Researcher: The target is uL24, a protein of the bacterial large ribosomal subunit. Its sequence: MNIKKGDKVKVMRGKDAGKTGEVIKVITPKPGSFKAVRVVVKDINIVKKNQKPNPTFNIPGGIIEFESPLDISNVMLVEGSKVTRSGKQVDEKTGKKIRISKKSGKEI

The starting design is a 63-residue minibinder: GDEDDAAEEALMMAEYYIEEAEEEGSEKARRIAIFQYNLYLERNPEEPKEALRERLIRLVEQQ

Modelled complex:
Amino acid sequence: MNIKKGDKVKVMRGKDAGKTGEVIKVITPKPGSFKAVRVVVKDINIVKKNQKPNPTFNIPGGIIEFESPLDISNVMLVEGSKVTRSGKQVDEKTGKKIRISKKSGKEI
Amino acid sequence: GDEDDAAEEALMMAEYYIEEAEEEGSEKARRIAIFQYNLYLERNPEEPKEALRERLIRLVEQQ
Repeated sequence: MNIKKGDKVKVMRGKDAGKTGEVIKVITPKPGSFKAVRVVVKDINIVKKNQKPNPTFNIPGGIIEFESPLDISNVMLVEGSKVTRSGKQVDEKTGKKIRISKKSGKEI
Repeated sequence: GDEDDAAEEALMMAEYYIEEAEEEGSEKARRIAIFQYNLYLERNPEEPKEALRERLIRLVEQQ
């Protein structure tokens, strides 16, 4: 599986189907688990939860909203990245892999 | 089991939002981090992850 933090993905199923967003966290199951990898995508799959008051953390209580994890099977890497035309996904902004332009075959 | 997996997920989300709050000073991120930490703690009361708890307390004291 090629989806990593920083990748742009499209939601394929559910209430946010058709939307795109940036992966902010990849949640890998424990070794030996058969559970799927899940991803947290910015501004996608927003849930509302009631937060109870907690004086220890100076929290008065109320409704909070945050991105809930999605099963990785519900998202697809967006090909709009320049790297996808080179046959690899590499994010030059994070500097982890060398981008290769399929057009020129040169390292970018 | 499954509850252990959900608690571990909550802990990972808490860590993410703690980092976000530390970097941006975000009250929203701080509240989310505390929510997720407490979900973890409810299922693991004997393993409070004191280092994370201290980071959360520091975030509260900054605000």

What is the site like?

Modeller: Three binder helices meet a surface of strands and loops, where hydrophobic side chains lie among lysines and other polar groups. All structures and binding effects here are model predictions, and experiments might show something different.

Researcher: In binder helix 2, F35 rests against the target's K49, Q51, I64 and F66. I claim the F35W variant binds about as well as the incumbent, our best design so far. True or false?

Modeller: False; predicted binding is far worse. The variant has no reliable placement on the target, so its contacts are unknown. Tryptophan may be too bulky for the space.

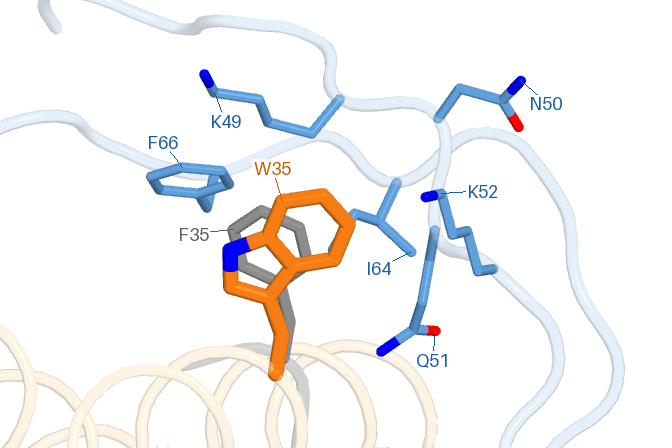
F35W beside target K49, Q51, I64 and F66, with the old side chain gray, the new one orange and target residues blue. Each close-up shows one of several predicted models, with close polar atoms joined by dashes; the text goes by what most predictions agree on, which may be fewer bonds.

Researcher: Rate F35A, which removes the ring from those same four neighbours: helps, hurts or neutral?

Modeller: It hurts predicted binding severely, and the pose is again uncertain. A methyl group probably leaves most of that surface uncovered.

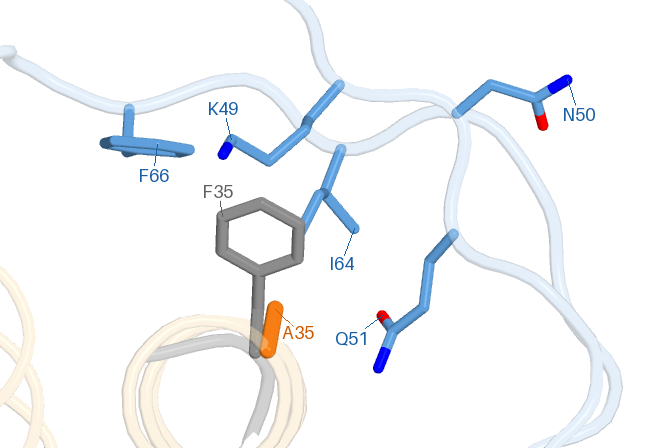
F35A with target K49, Q51, I64 and F66.

Researcher: How would you describe the impact of F35Q, a polar side chain in that spot?

Modeller: Strongly negative in the predictions, with no dependable pose. Larger, smaller and polar replacements all fare badly, suggesting that both the shape and the hydrophobicity of phenylalanine matter. It stays.

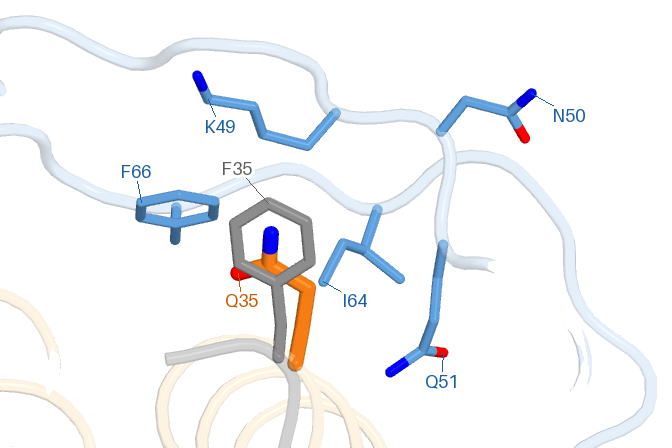
F35Q near target K49, Q51, I64 and F66.

Researcher: In binder helix 1, D4 only grazes target K30. D4Y and the incumbent bind about equally: true or false?

Modeller: True, as modelled. Tyrosine lies against K30, but contact with a flexible lysine may be worth little. We keep D4.

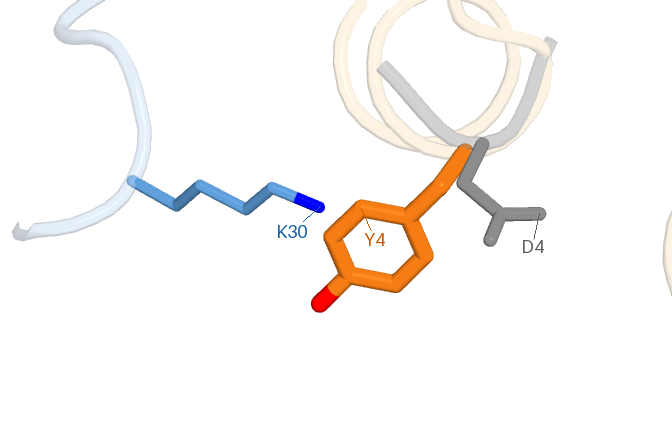
D4Y next to target K30.

Researcher: Binder D2, in the same helix, forms a salt bridge with target K35. What is your rating for D2Y?

Modeller: Neutral for predicted binding. The bridge disappears and tyrosine hardly reaches K35. Water probably competes for this charge pair, making it cheap to lose. The incumbent stands.

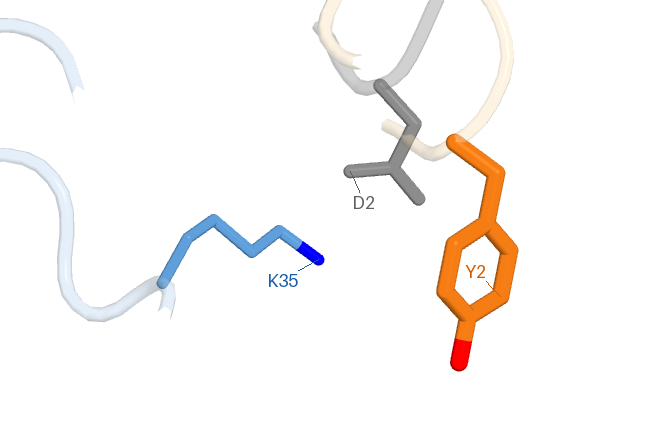
D2Y alongside target K35.

Researcher: What impact does D4N have, taking the charge off that light contact with target K30?

Modeller: Negligible, the model suggests. Asparagine also just brushes K30, so the charge seems dispensable, though removing it earns nothing.

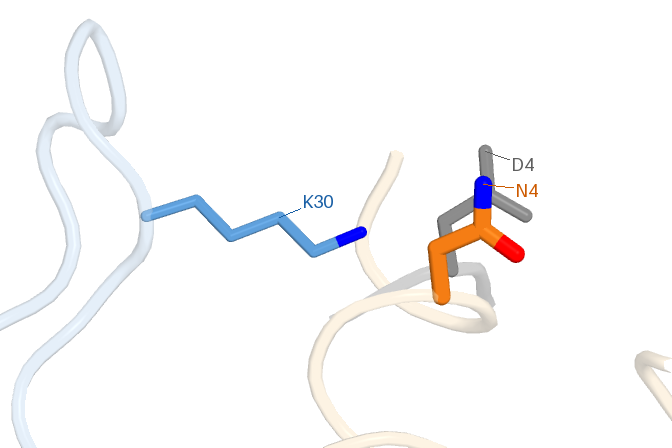
D4N with target K30.

Researcher: Binder I32, in helix 2, leans on target F66. Suppose I say I32L leaves binding about the same.

Modeller: False; it is expected to bind worse, and no trustworthy pose emerges. Leucine is equally large but branches farther from the backbone, so I suspect shape matters beside F66. Isoleucine remains.

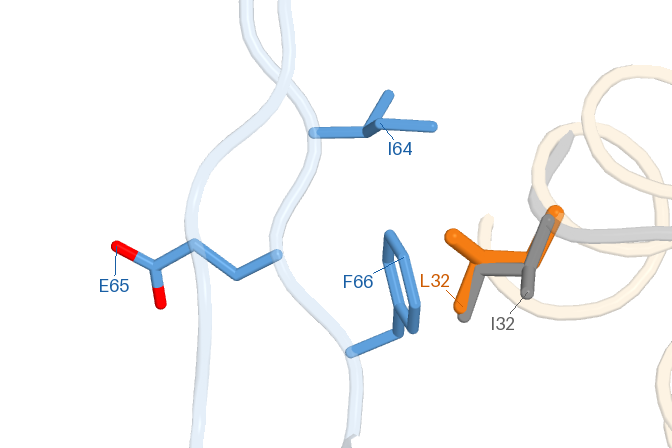
I32L near target I64, E65 and F66.

Researcher: D2F replaces the salt bridge to target K35 with a nonpolar ring. Does it help, hurt or do neither?

Modeller: Neither, by prediction, so D2 stays. Phenylalanine skims K35, while binder R31 moves a hydrogen bond from the backbone of target G61 to that of P60. As with tyrosine, the bridge looks optional.

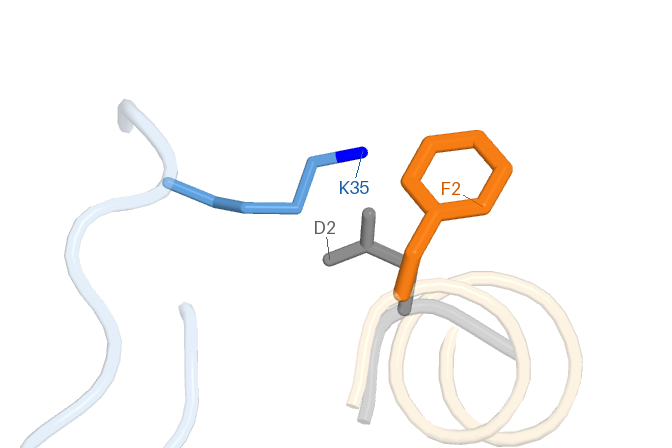
D2F beside target K35.

Researcher: In helix 3, the binder's I57 sits against the target's F57. How would you describe I57E?

Modeller: Its computed effect is negligible, and it isn't adopted. Glutamate keeps only a faint contact with the ring. Binder I34, Y37, L56 and V60 also surround F57, which may explain the tolerance.

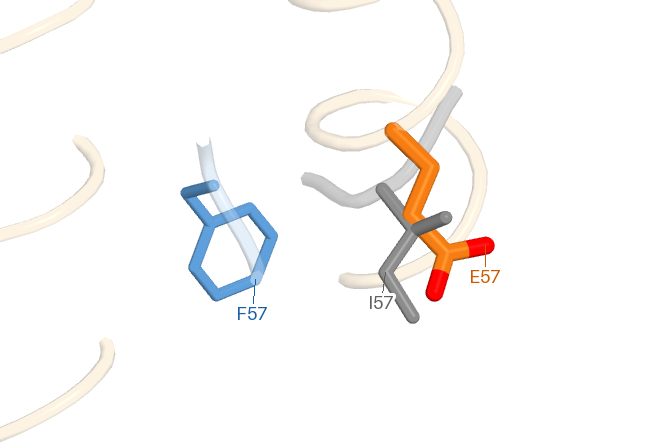
Binder I57E with target F57.

Researcher: Binder M12, in helix 1, lies against target K25 and I27. M12Q binds about like the incumbent: true or false?

Modeller: False; the variant is predicted to bind far better and becomes the incumbent. Glutamine gives up K25, keeps I27 and hydrogen-bonds to the backbone of target T28. The likely advantage is an amide that satisfies a backbone group while the carbon chain still covers I27.

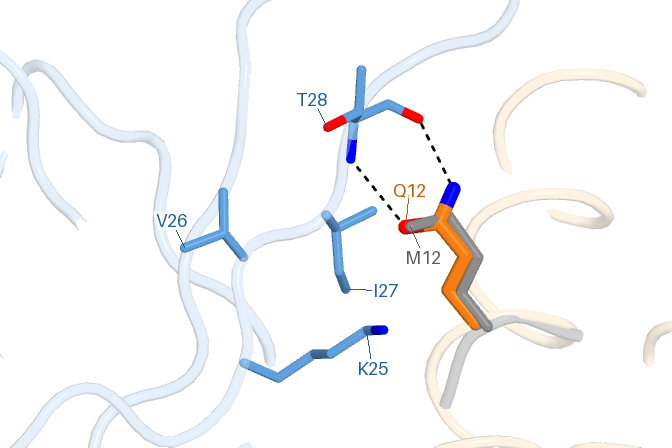
M12Q with target K25, V26, I27 and T28.

Researcher: Binder L56, in helix 3, contacts target F57. How do you rate L56Y?

Modeller: It hurts modelled binding, so leucine stays. Tyrosine scarcely meets F57, and binder I34 and Y37 lose their contacts with it too. A new salt bridge from binder E15 to target K25 doesn't compensate. The larger ring probably disrupts the cluster around F57.

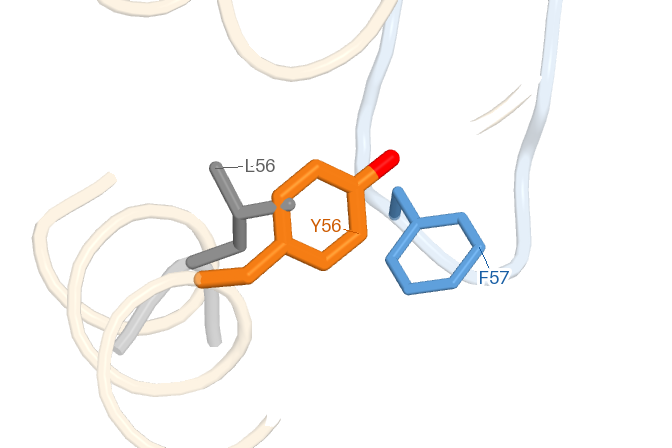
L56Y next to target F57.

Researcher: Binder I34, in helix 2, nestles against target F57 and I59. What is the impact of I34R?

Modeller: Negative in the model, and we retain I34. Arginine makes only glancing contact with target Q51 and I59, and binder V60 loses F57. A long, charged side chain seems poorly matched to this hydrophobic loop.

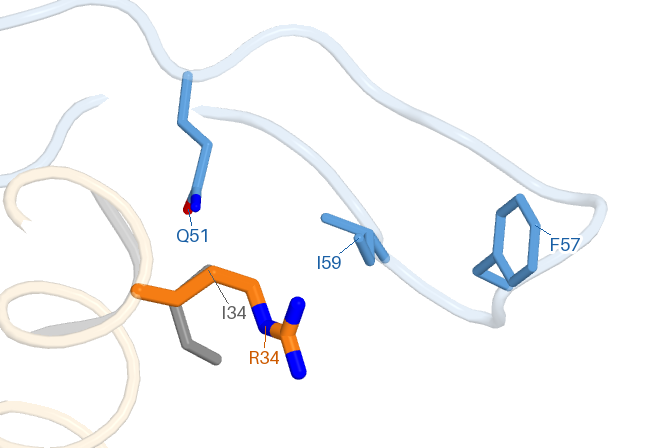
I34R among target Q51, F57 and I59.

Researcher: Binder E8, in helix 1, rests along target K30. Is it true that E8P binds about as well as the incumbent?

Modeller: No, predicted binding is worse. Proline has no lasting target contact, and binder D5 loses a hydrogen bond to target S33, although binder M13 reaches target V40. Proline may distort the helix, and it also removes a negative charge near K30.

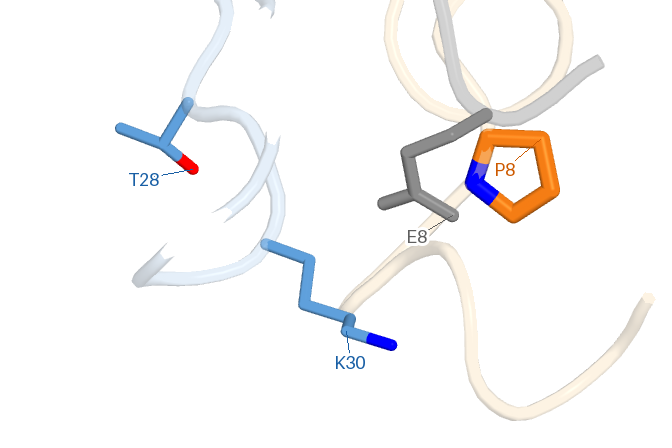
E8P near target T28 and K30.

Researcher: Then rate E8K, which reverses the charge lying along K30.

Modeller: It hurts, according to the predictions. Yet lysine hydrogen-bonds to the side chain and backbone of target T28 and touches P29 and K30, while binder D4 and D5 gain contacts with K30. Those additions don't explain the decline. Both replacements remove an acid from a lysine-rich region, which may be the shared cost. E8 stays.

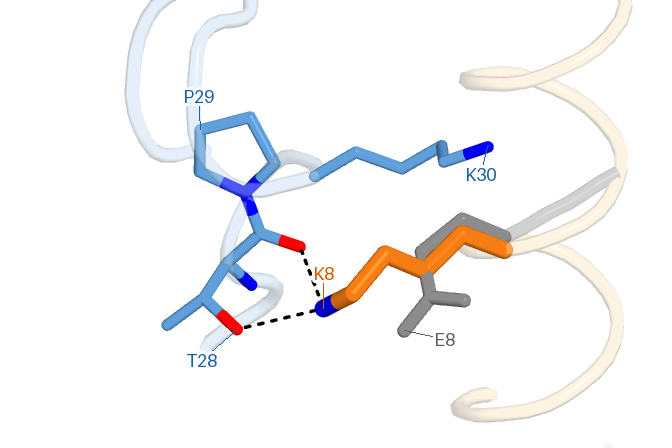
E8K with target T28, P29 and K30.

Researcher: In the incumbent's first helix, Y16 covers target I24 and K25. How would you describe Y16F?

Modeller: Negligible for predicted binding, so tyrosine is kept. Phenylalanine holds both contacts, and binder M13 picks up target V40. The hydroxyl apparently contributes little.

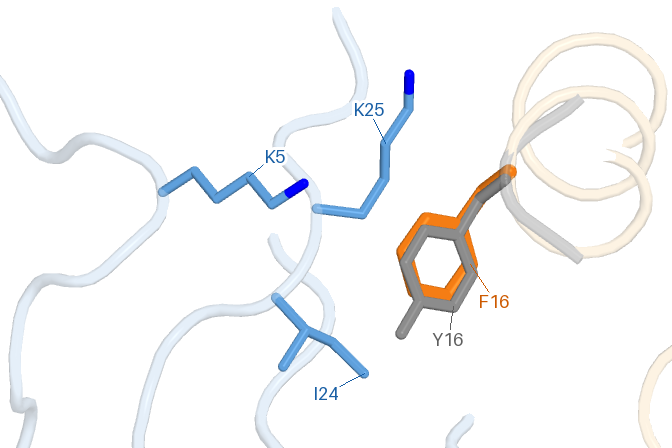
Y16F beside target K5, I24 and K25.

Researcher: I34V shortens the binder side chain that meets target F57 and I59. I claim binding is about equal.

Modeller: False; the variant is computed to bind better and is our new incumbent. Valine keeps both contacts. Binder R30 gains hydrogen bonds to the backbone of target F57 and N58. Binder R31 now lies against target P60, giving up its I64 contact and hydrogen bonds to Q51 and the G61 backbone. Unlike arginine, valine stays hydrophobic, and its smaller size may let the loop settle closer.

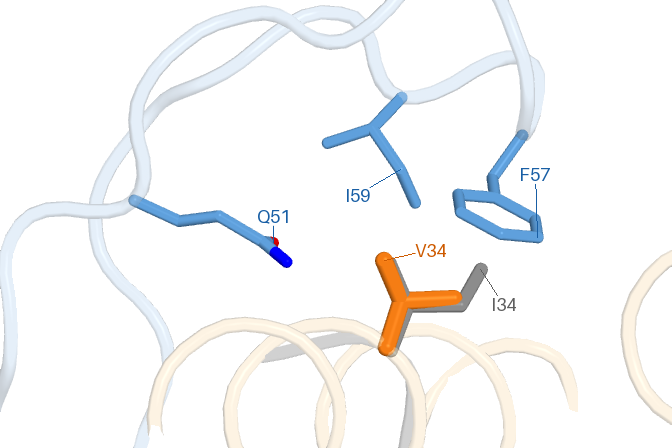
I34V with target Q51, F57 and I59.

Researcher: Binder N38, in helix 2, lightly brushes target N54 and F57. N38R: helps, hurts or neutral?

Modeller: Neutral, as predicted binding goes. Arginine makes the same marginal contacts, so its length and charge seem to find no partner. N38 remains.

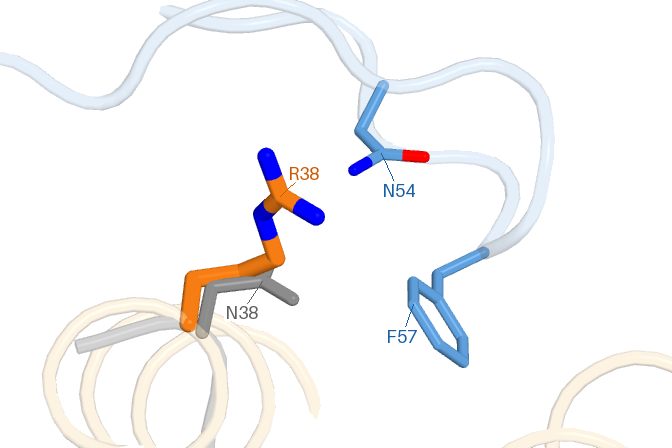
Binder N38R near target N54 and F57.

Researcher: Binder E20, in helix 1, has no persistent contact with the target. What impact does E20M have?

Modeller: A negligible one is expected, and we keep glutamate. Methionine doesn't engage the target either, though binder M13 gains target V40. The position probably lies outside the useful interface.

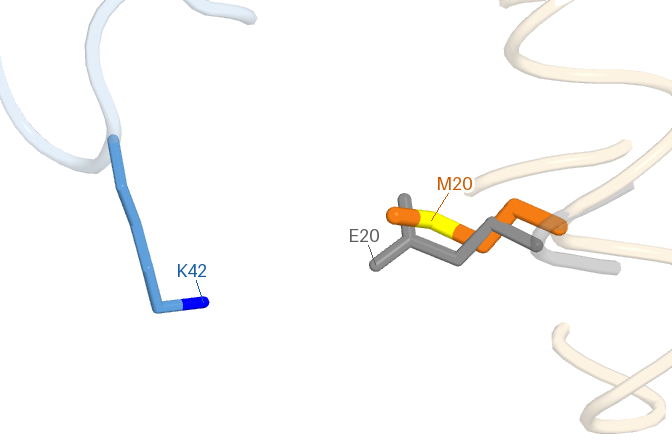
E20M with target K42.

Researcher: Y16L swaps the binder's ring over target I24 and K25 for a branched chain. About equal binding: true or false?

Modeller: False; predicted binding improves, and the mutation is carried forward. Leucine holds I24 and K25 and adds target V40, while binder E15 forms a salt bridge with K25. Since phenylalanine changed little, the gain probably comes from leucine's shape rather than loss of the hydroxyl.

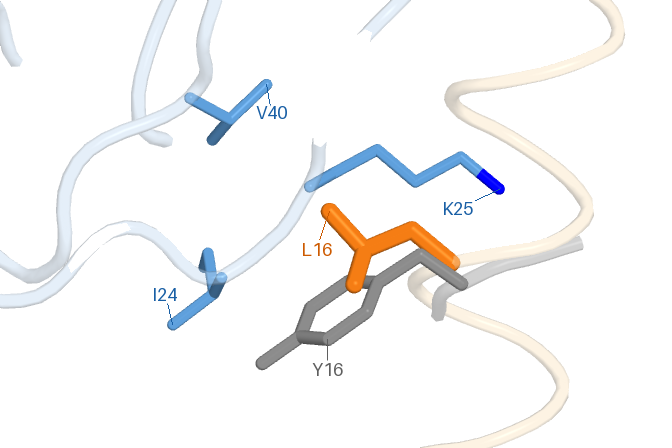
Y16L against target I24, K25 and V40.

Researcher: Which design is best overall?

Modeller: M12Q/Y16L/I34V, predicted to bind far better than the start, with a confidently modelled interface. Its sequence: GDEDDAAEEALQMAELYIEEAEEEGSEKARRIAVFQYNLYLERNPEEPKEALRERLIRLVEQQ

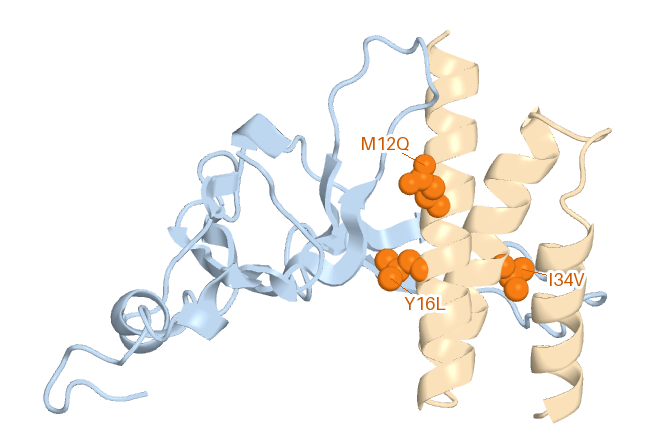
The final complex, target pale blue and binder pale orange, with side chains that differ from the start as orange spheres.

Researcher: So what does this target want from a binder?

Modeller: The predictions favor well-fitted hydrophobic side chains in helix 2: F35 against target K49, Q51, I64 and F66, and I32 beside target F66. Around target F57, they favor a compact valine at binder position 34 and leucine at 56.

In helix 1, they favor glutamine at 12, reaching the target's T28 backbone, leucine at 16 over target I24 and V40, and glutamate at 8 near target K30. Binder positions 2, 4, 20, 38 and 57 tolerate the mutations tried, without predicted gain.

They argue against tryptophan, alanine or glutamine at binder position 35, leucine at 32, arginine at 34, tyrosine at 56, and proline or lysine at 8. Added bulk or extra contacts alone don't promise better predicted binding; shape and chemistry have to suit the spot.